User: The target is a bacterial protein, the putative Se/S carrier protein-like domain-containing protein.

Target sequence: MSEYGIVLFDTTQAAIKAEKALDQAGIKTKLIPVPRHISANCGISLRFDVTLIAVVESELAAKGVPVSAVLPLEQT

Starting nanobody, numbered sequentially along the chain: QLQLVESGGGLVQAGGSLRLSCTASGSTQLFGWFRQGPGKEREFVAMINSYGGRIYYVDSVKGRFTISRDNAKNTLYLQMNSLKSEDTAVYYCAAQDESDDVPMYWGKGTRVTVSS

Modelled complex:
């Protein structure tokens, strides 16, 4: 069972912007490689506590950070 | 290990008000409230950070609930006004401390019942 959520991005720049925005908001995250069960492509994603999906979505939208998806890590 | 203790739950009539408190055993970075209603999954309610005063609410409580914190007492408050029967739930305090650990710490919960 998953205790994590993940943010997917179309660019590395978006991932870095997101990590900075969430850090400034006091939301703990970790930059990780996109897990292979989600995508075979190389890339960077952002892992966070699954209970914070609504908070993460709100903060990234407020800061204008483009995201591809925000979802529970075990769902895909 | 960060410990969180909730208080202030109880029975209240619809339209009434209730204030929840949560005391943390140490410094918190992110501090907030979640709830689990009967037969439902735990859902986010409100959250406040320790540094910039950023405040988040789920849409269903905006304008009715107010979150605040007293950093000197390591205490979080949730003022709940205009209560509705759908607000009936066990309310959990949750926090992230200052460590690099990503997961949240949780309290044991305090029950809020809103009667019609």
């Amino acid at each position: 069972m998953s205790e994590y959520g993940i943010v997917l991005f179309d660019t590395t720049q978006a991932a870095i912007k997101a990590e900075k925005a969430l850090d400034q908001a006091g939301i703990k995250t970790k930059l990780i490689p996109v897990p292979r069960h989600i995508s075979a492509n190389c890339g960077i994603s952002l892992r966070f506590d699954v209970t914070l999906i609504a908070v993460v979505e709100s903060e990234l939208a407020a800061k204008g950070v483009p995201v591809s998806a925000v979802l529970p890590l075990e769902q895909t | 290990q960060l410990q969180l203790v909730e208080s202030g739950g109880g029975l209240v009539q619809a339209g009434g008000s209730l204030r929840l408190s949560c005391t943390a055993s140490g410094s918190t970075q992110l501090f907030g409230w979640f709830r689990q209603g009967p037969g439902k999954e735990r859902e986010f309610v409100a959250m406040i950070n320790s540094y910039g005063g950023r405040i988040y609410y789920v849409d269903s409580v905006k304008g009715r609930f107010t979150i605040s914190r007293d950093n000197a007492k390591n205490t979080l408050y949730l003022q709940m006004n205009s209560l509705k029967s759908e607000d009936t739930a066990v309310y959990y305090c949750a926090a992230q401390d200052e460590s690099d650990d990503v997961p949240m710490y949780w309290g044991k919960g305090t029950r809020v019942t809103v009667s019609s």

All structures and outcomes here are computed predictions, not measurements.

How should a variant with R to K at position 54 and S to G at position 99 rank against the starting binder, our first template?

Model: Below it, by prediction. In the template, R54 forms a salt bridge with target E59, and the S99 backbone hydrogen-bonds to target K28. The variant has no reliable pose, so neither change can be singled out.

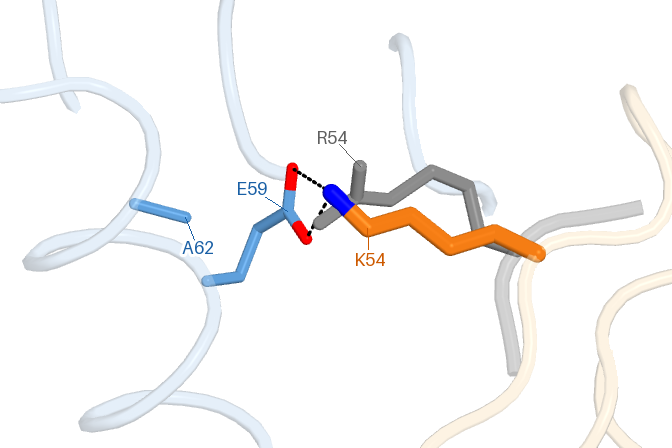
R to K at position 54 near target E59 and A62, with the old side chain gray, the new one orange and target residues blue. These views use one predicted model apiece and draw its polar contacts as dashes; the description keeps to bonds found in a majority of the models.

User: Does E to Y at position 98 enhance binding?

Model: No, predicted binding falls. Binder E98 only grazes target K28, and the variant cannot be placed with confidence. Losing a negative charge near that lysine may be the cost.

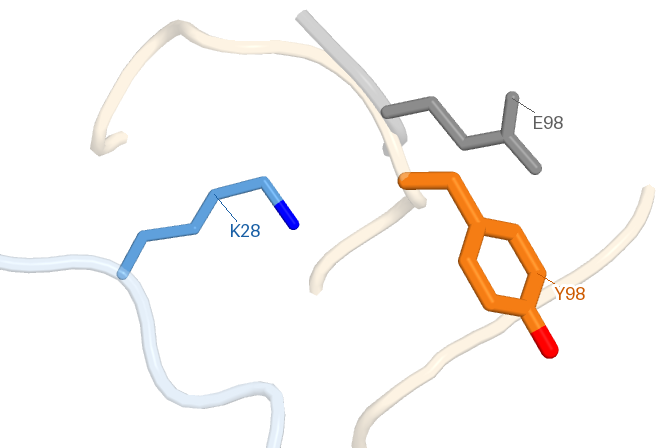
E to Y at position 98 near target K28.

User: Is binding preserved, improved or reduced by D to E at position 97 with M to P at position 104?

Model: Reduced, in the prediction. The backbones of binder D97 and M104 hydrogen-bond to target K28 and D49 respectively. Proline has no backbone NH to donate, which could matter, but the changes come together and the new pose is uncertain.

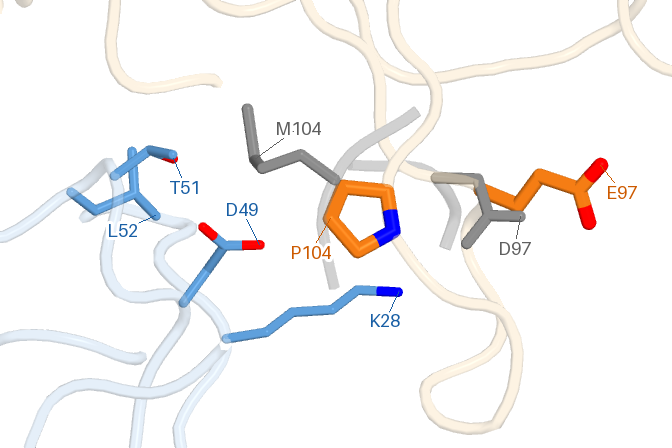
D to E at position 97 and M to P at position 104, overlaid on the template's pose, with target K28, D49, T51 and L52.

User: Were the binder to carry L to T at position 30, how would it fare?

Model: Likely worse than the template. Binder L30 rests against target I27 and L52. No dependable pose emerges for threonine, which is plausibly too short and polar for that hydrophobic patch.

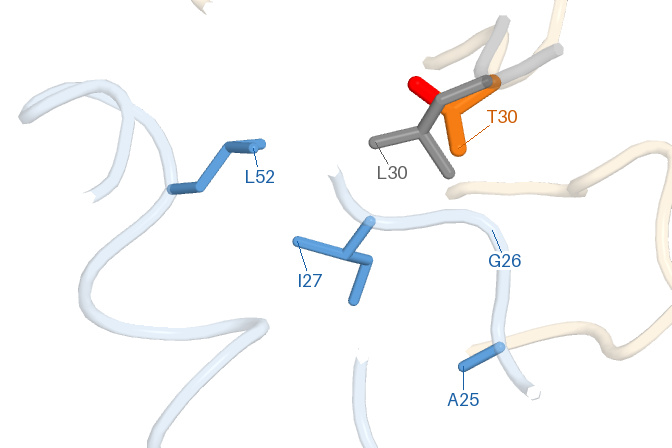
L to T at position 30 near target I27 and L52.

User: How should V to I at position 102 with M to V at position 104 rank?

Model: Above the template in predicted binding, so both carry forward. Binder I102 keeps target Y4 and F48 and trades D49 for K28, T29 and R47. Binder V104 retains methionine's backbone bond to target D49 and its packing against D49 and L52, while binder S99 loses its bond to target K28. Isoleucine's extra reach may help, but its effect is not isolated.

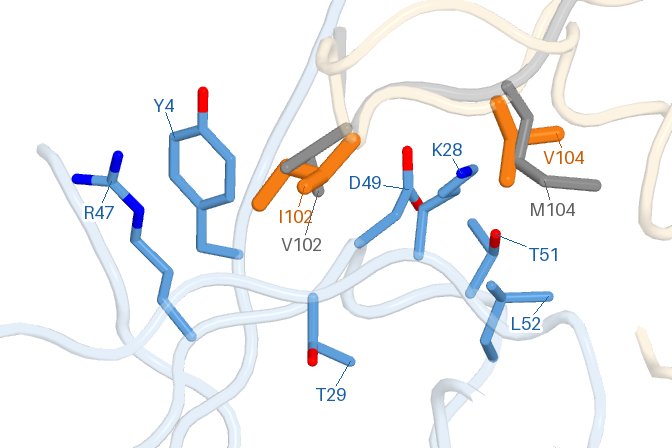
V to I at position 102 and M to V at position 104 among target Y4, K28, T29, R47, D49 and L52.

User: Does N to K at position 49 with V to Y at position 104 enhance binding?

Model: No, predicted binding drops sharply. Binder N49 hydrogen-bonds to the backbone of target A25, and binder V104 lies against target D49 and L52. Either larger residue might crowd its site, though there is no trustworthy pose to check.

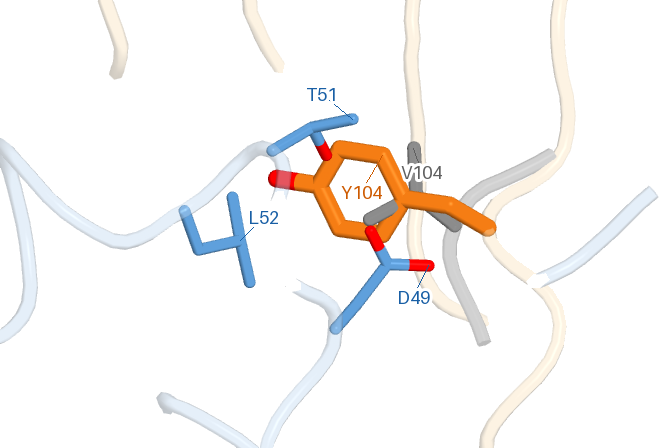
V to Y at position 104, overlaid on the template's pose, with target D49, T51 and L52.

User: What becomes of binding after Q to L at position 96 and I to L at position 102?

Model: It is predicted to be greatly reduced. Leucine cannot reproduce the hydrogen bond from binder Q96 to the backbone of target K28, and its branching may fit poorly at 102. With the pose unresolved, both explanations are guesses.

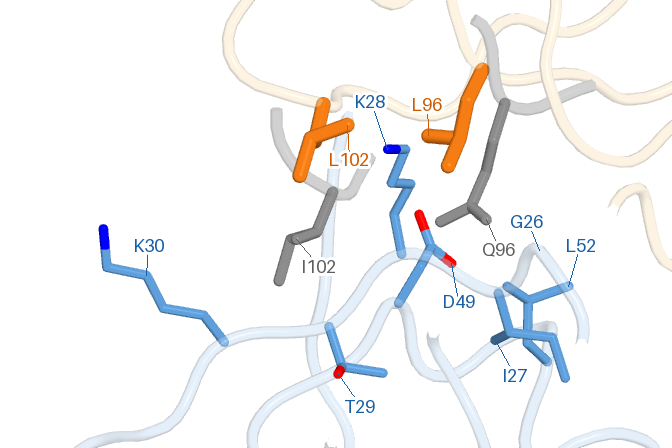
Q to L at position 96 and I to L at position 102, overlaid on the template's pose, with target K28, T29, D49 and L52.

User: How would the binder fare with E to D at position 98?

Model: Likely better, and this becomes the template. Either acid only brushes target K28, but contacts appear elsewhere. Binder D97 gains a salt bridge to that lysine, binder S99 regains its backbone bond to it, and binder Y51 bonds to the backbone of target Q24. The shorter side chain may let the loop settle more favorably.

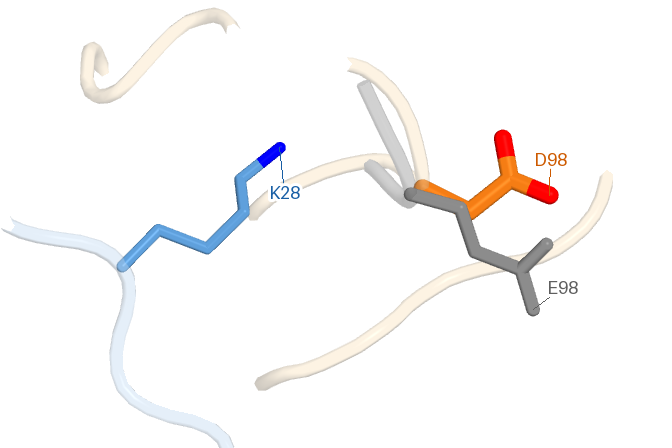
E to D at position 98 near target K28.

User: Where should P to L at position 103 rank?

Model: Above the template, by prediction, so it is kept. Proline hardly reaches target S2, Y4 and D49, whereas leucine packs against target E3, Y4 and D49. It seems to fill space that proline leaves open.

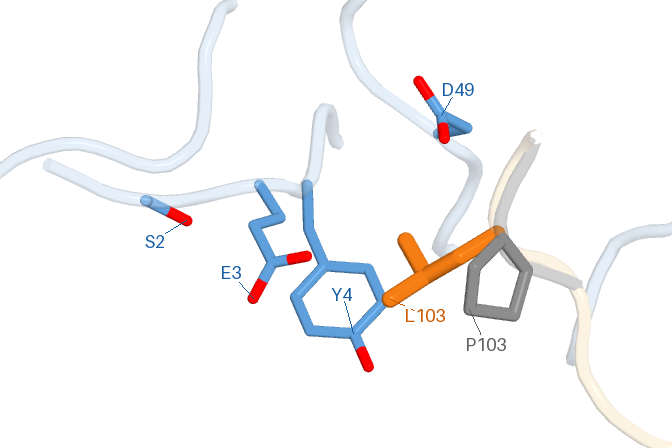
P to L at position 103 near target S2, E3, Y4 and D49.

User: Does S to G at position 99 alone enhance binding?

Model: No, predicted binding is about the same, and the template keeps S99. Glycine makes the same backbone bond to target K28, so the serine side chain appears dispensable. That casts suspicion on binder K54 in the first round, although the template there is different.

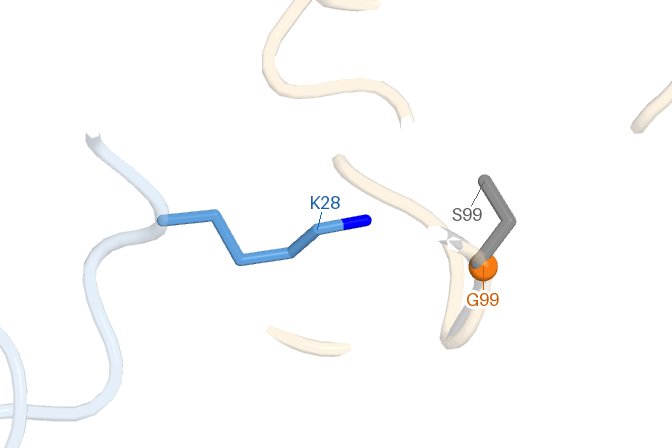
S to G at position 99 near target K28.

User: Is binding preserved, improved or reduced following Y to H at position 56?

Model: Greatly reduced, as modelled. Histidine keeps the hydrogen bond to target E59 but loses tyrosine's packing against target I27, V55, S58 and E59. Binder N49 and Y51 also lose their bonds to the target backbone. The larger ring apparently supplies support that the hydrogen bond alone cannot.

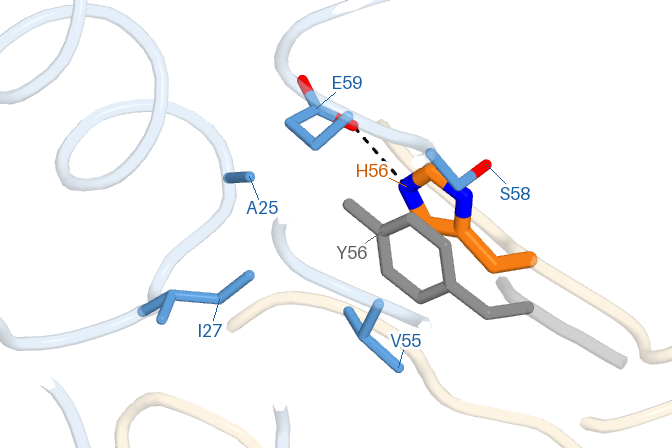
Y to H at position 56 near target I27, V55, S58 and E59.

User: Were the binder to carry V to K at position 104, how would it fare?

Model: Likely far worse. Valine sits against target D49 and L52, and the lysine variant has no convincing pose. Despite the nearby acid, this site seems to favor a compact nonpolar side chain.

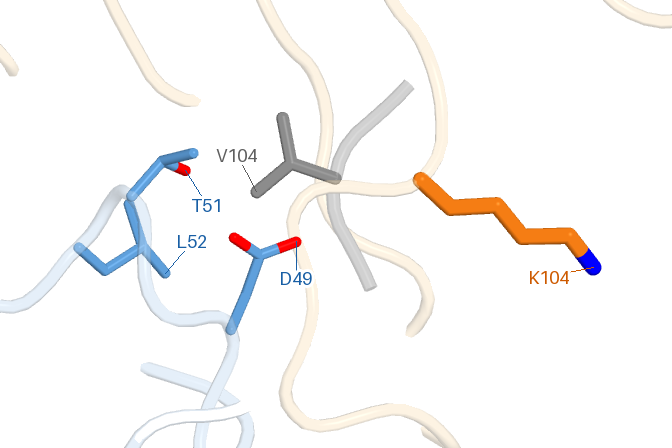
V to K at position 104, overlaid on the template's pose, with target D49, T51 and L52.

User: How should D to E at position 98 with S to D at position 99 rank?

Model: Below the template in the prediction. Binder residue 98 still skims target K28 and residue 99 keeps its backbone bond, so the contacts don't explain the loss. Undoing the earlier favorable change at 98 may contribute.

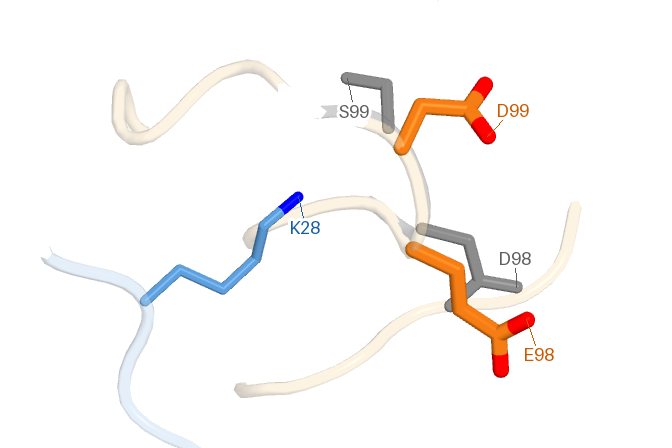
D to E at position 98 and S to D at position 99 near target K28.

User: Does Q to Y at position 96 enhance binding?

Model: No, it is expected to weaken binding greatly. Glutamine packs against target K28 and bonds to its backbone, while tyrosine instead bonds to target T51 and leans on L52. Binder Q29 shifts its contacts and binder L30 loses target I27, suggesting that the ring disturbs the surrounding fit.

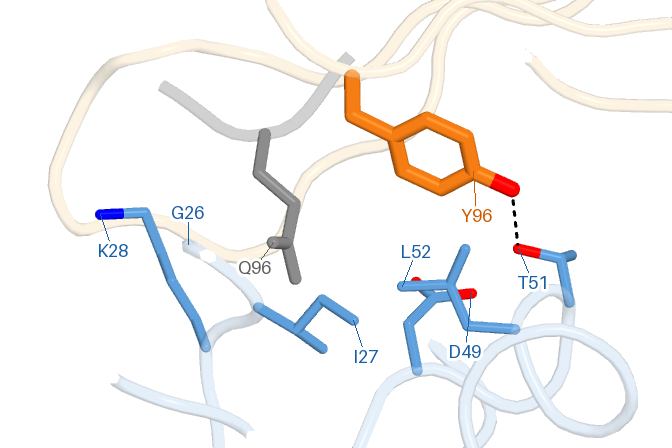
Q to Y at position 96 near target I27, K28, T51 and L52.

User: What happens to binding with Y to M at position 56 and L to S at position 103?

Model: It is predicted to be reduced. Binder M56 still touches target V55 and E59, but loses I27, S58 and the hydrogen bond to E59. Binder S103 scarcely meets target Y4 and D49. Packing thins at both sites, so either could be responsible.

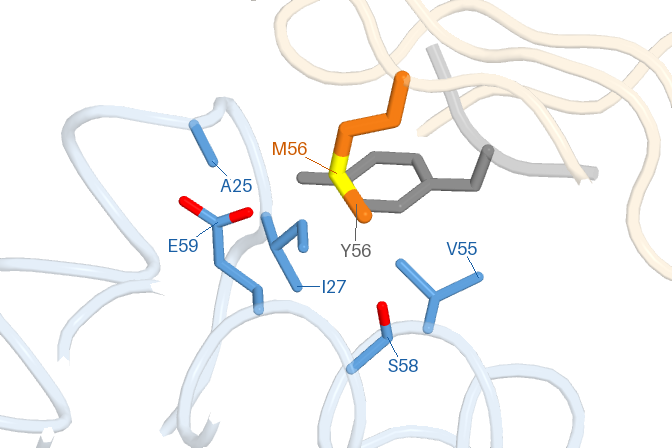
Y to M at position 56 near target I27, V55, S58 and E59.

User: How would the binder fare with N to F at position 49 and V to S at position 104?

Model: Likely far worse. Phenylalanine cannot make asparagine's side-chain bond to target A25, and serine offers target L52 less nonpolar surface than valine does. The variant's placement is uncertain, and the effects cannot be separated.

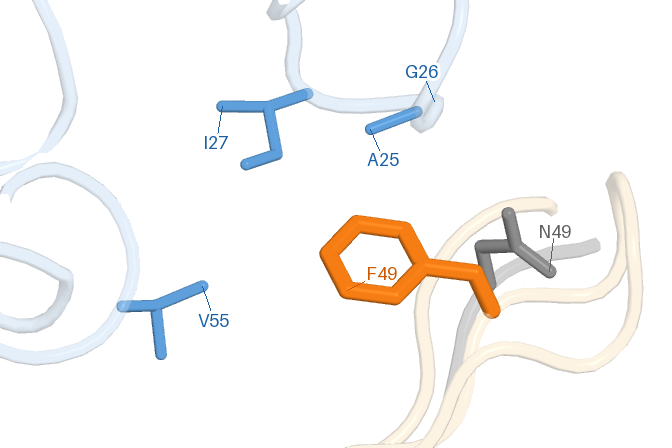
N to F at position 49 near target A25, G26, I27 and V55.

User: How should D to S at position 97 rank?

Model: About level in predicted binding, so the template keeps D97. Serine gives up the salt bridge and backbone bond to target K28, and binder D101 loses its bond to that lysine too, while binder Q96 gains contact with target L52. The contacts don't readily explain why this costs so little.

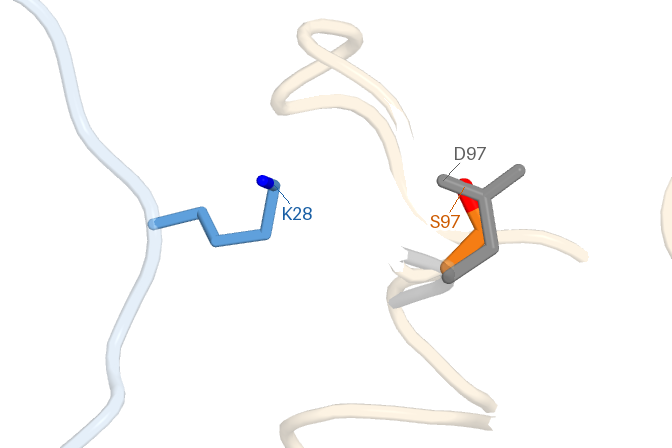
D to S at position 97 near target K28.

User: Which design ranks best overall?

Model: The one combining E to D at position 98, V to I at position 102, P to L at position 103 and M to V at position 104. It is predicted to bind far better than the start, with a confidently modelled interface.

Its sequence: QLQLVESGGGLVQAGGSLRLSCTASGSTQLFGWFRQGPGKEREFVAMINSYGGRIYYVDSVKGRFTISRDNAKNTLYLQMNSLKSEDTAVYYCAAQDDSDDILVYWGKGTRVTVSS

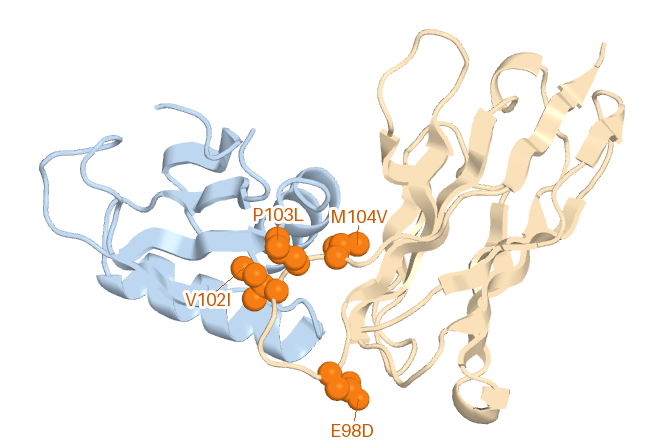
The whole final complex, with the target pale blue, the binder pale orange and side chains that differ from the start as orange spheres.

User: What does this target want from a binder?

Model: The predictions favor well-fitted nonpolar side chains at binder positions 102 to 104: isoleucine against target Y4, R47 and F48, leucine against target E3, Y4 and D49, and valine against target D49 and L52. They also favor binder L30 beside target I27 and L52, binder Y56 on the target helix bearing V55 and E59, and binder Q96 bonded to the backbone of target K28.

Aspartate is the preferred residue of those tried at binder position 98, while 97 tolerates serine and 99 glycine. Keeping binder N49 and R54 looks prudent, though neither is changed alone.

The predictions argue against histidine at 56, threonine at 30, tyrosine at 96 or 98, and lysine at 104. Proline, tyrosine and serine at 104 are also suspect, but each appears only alongside another change.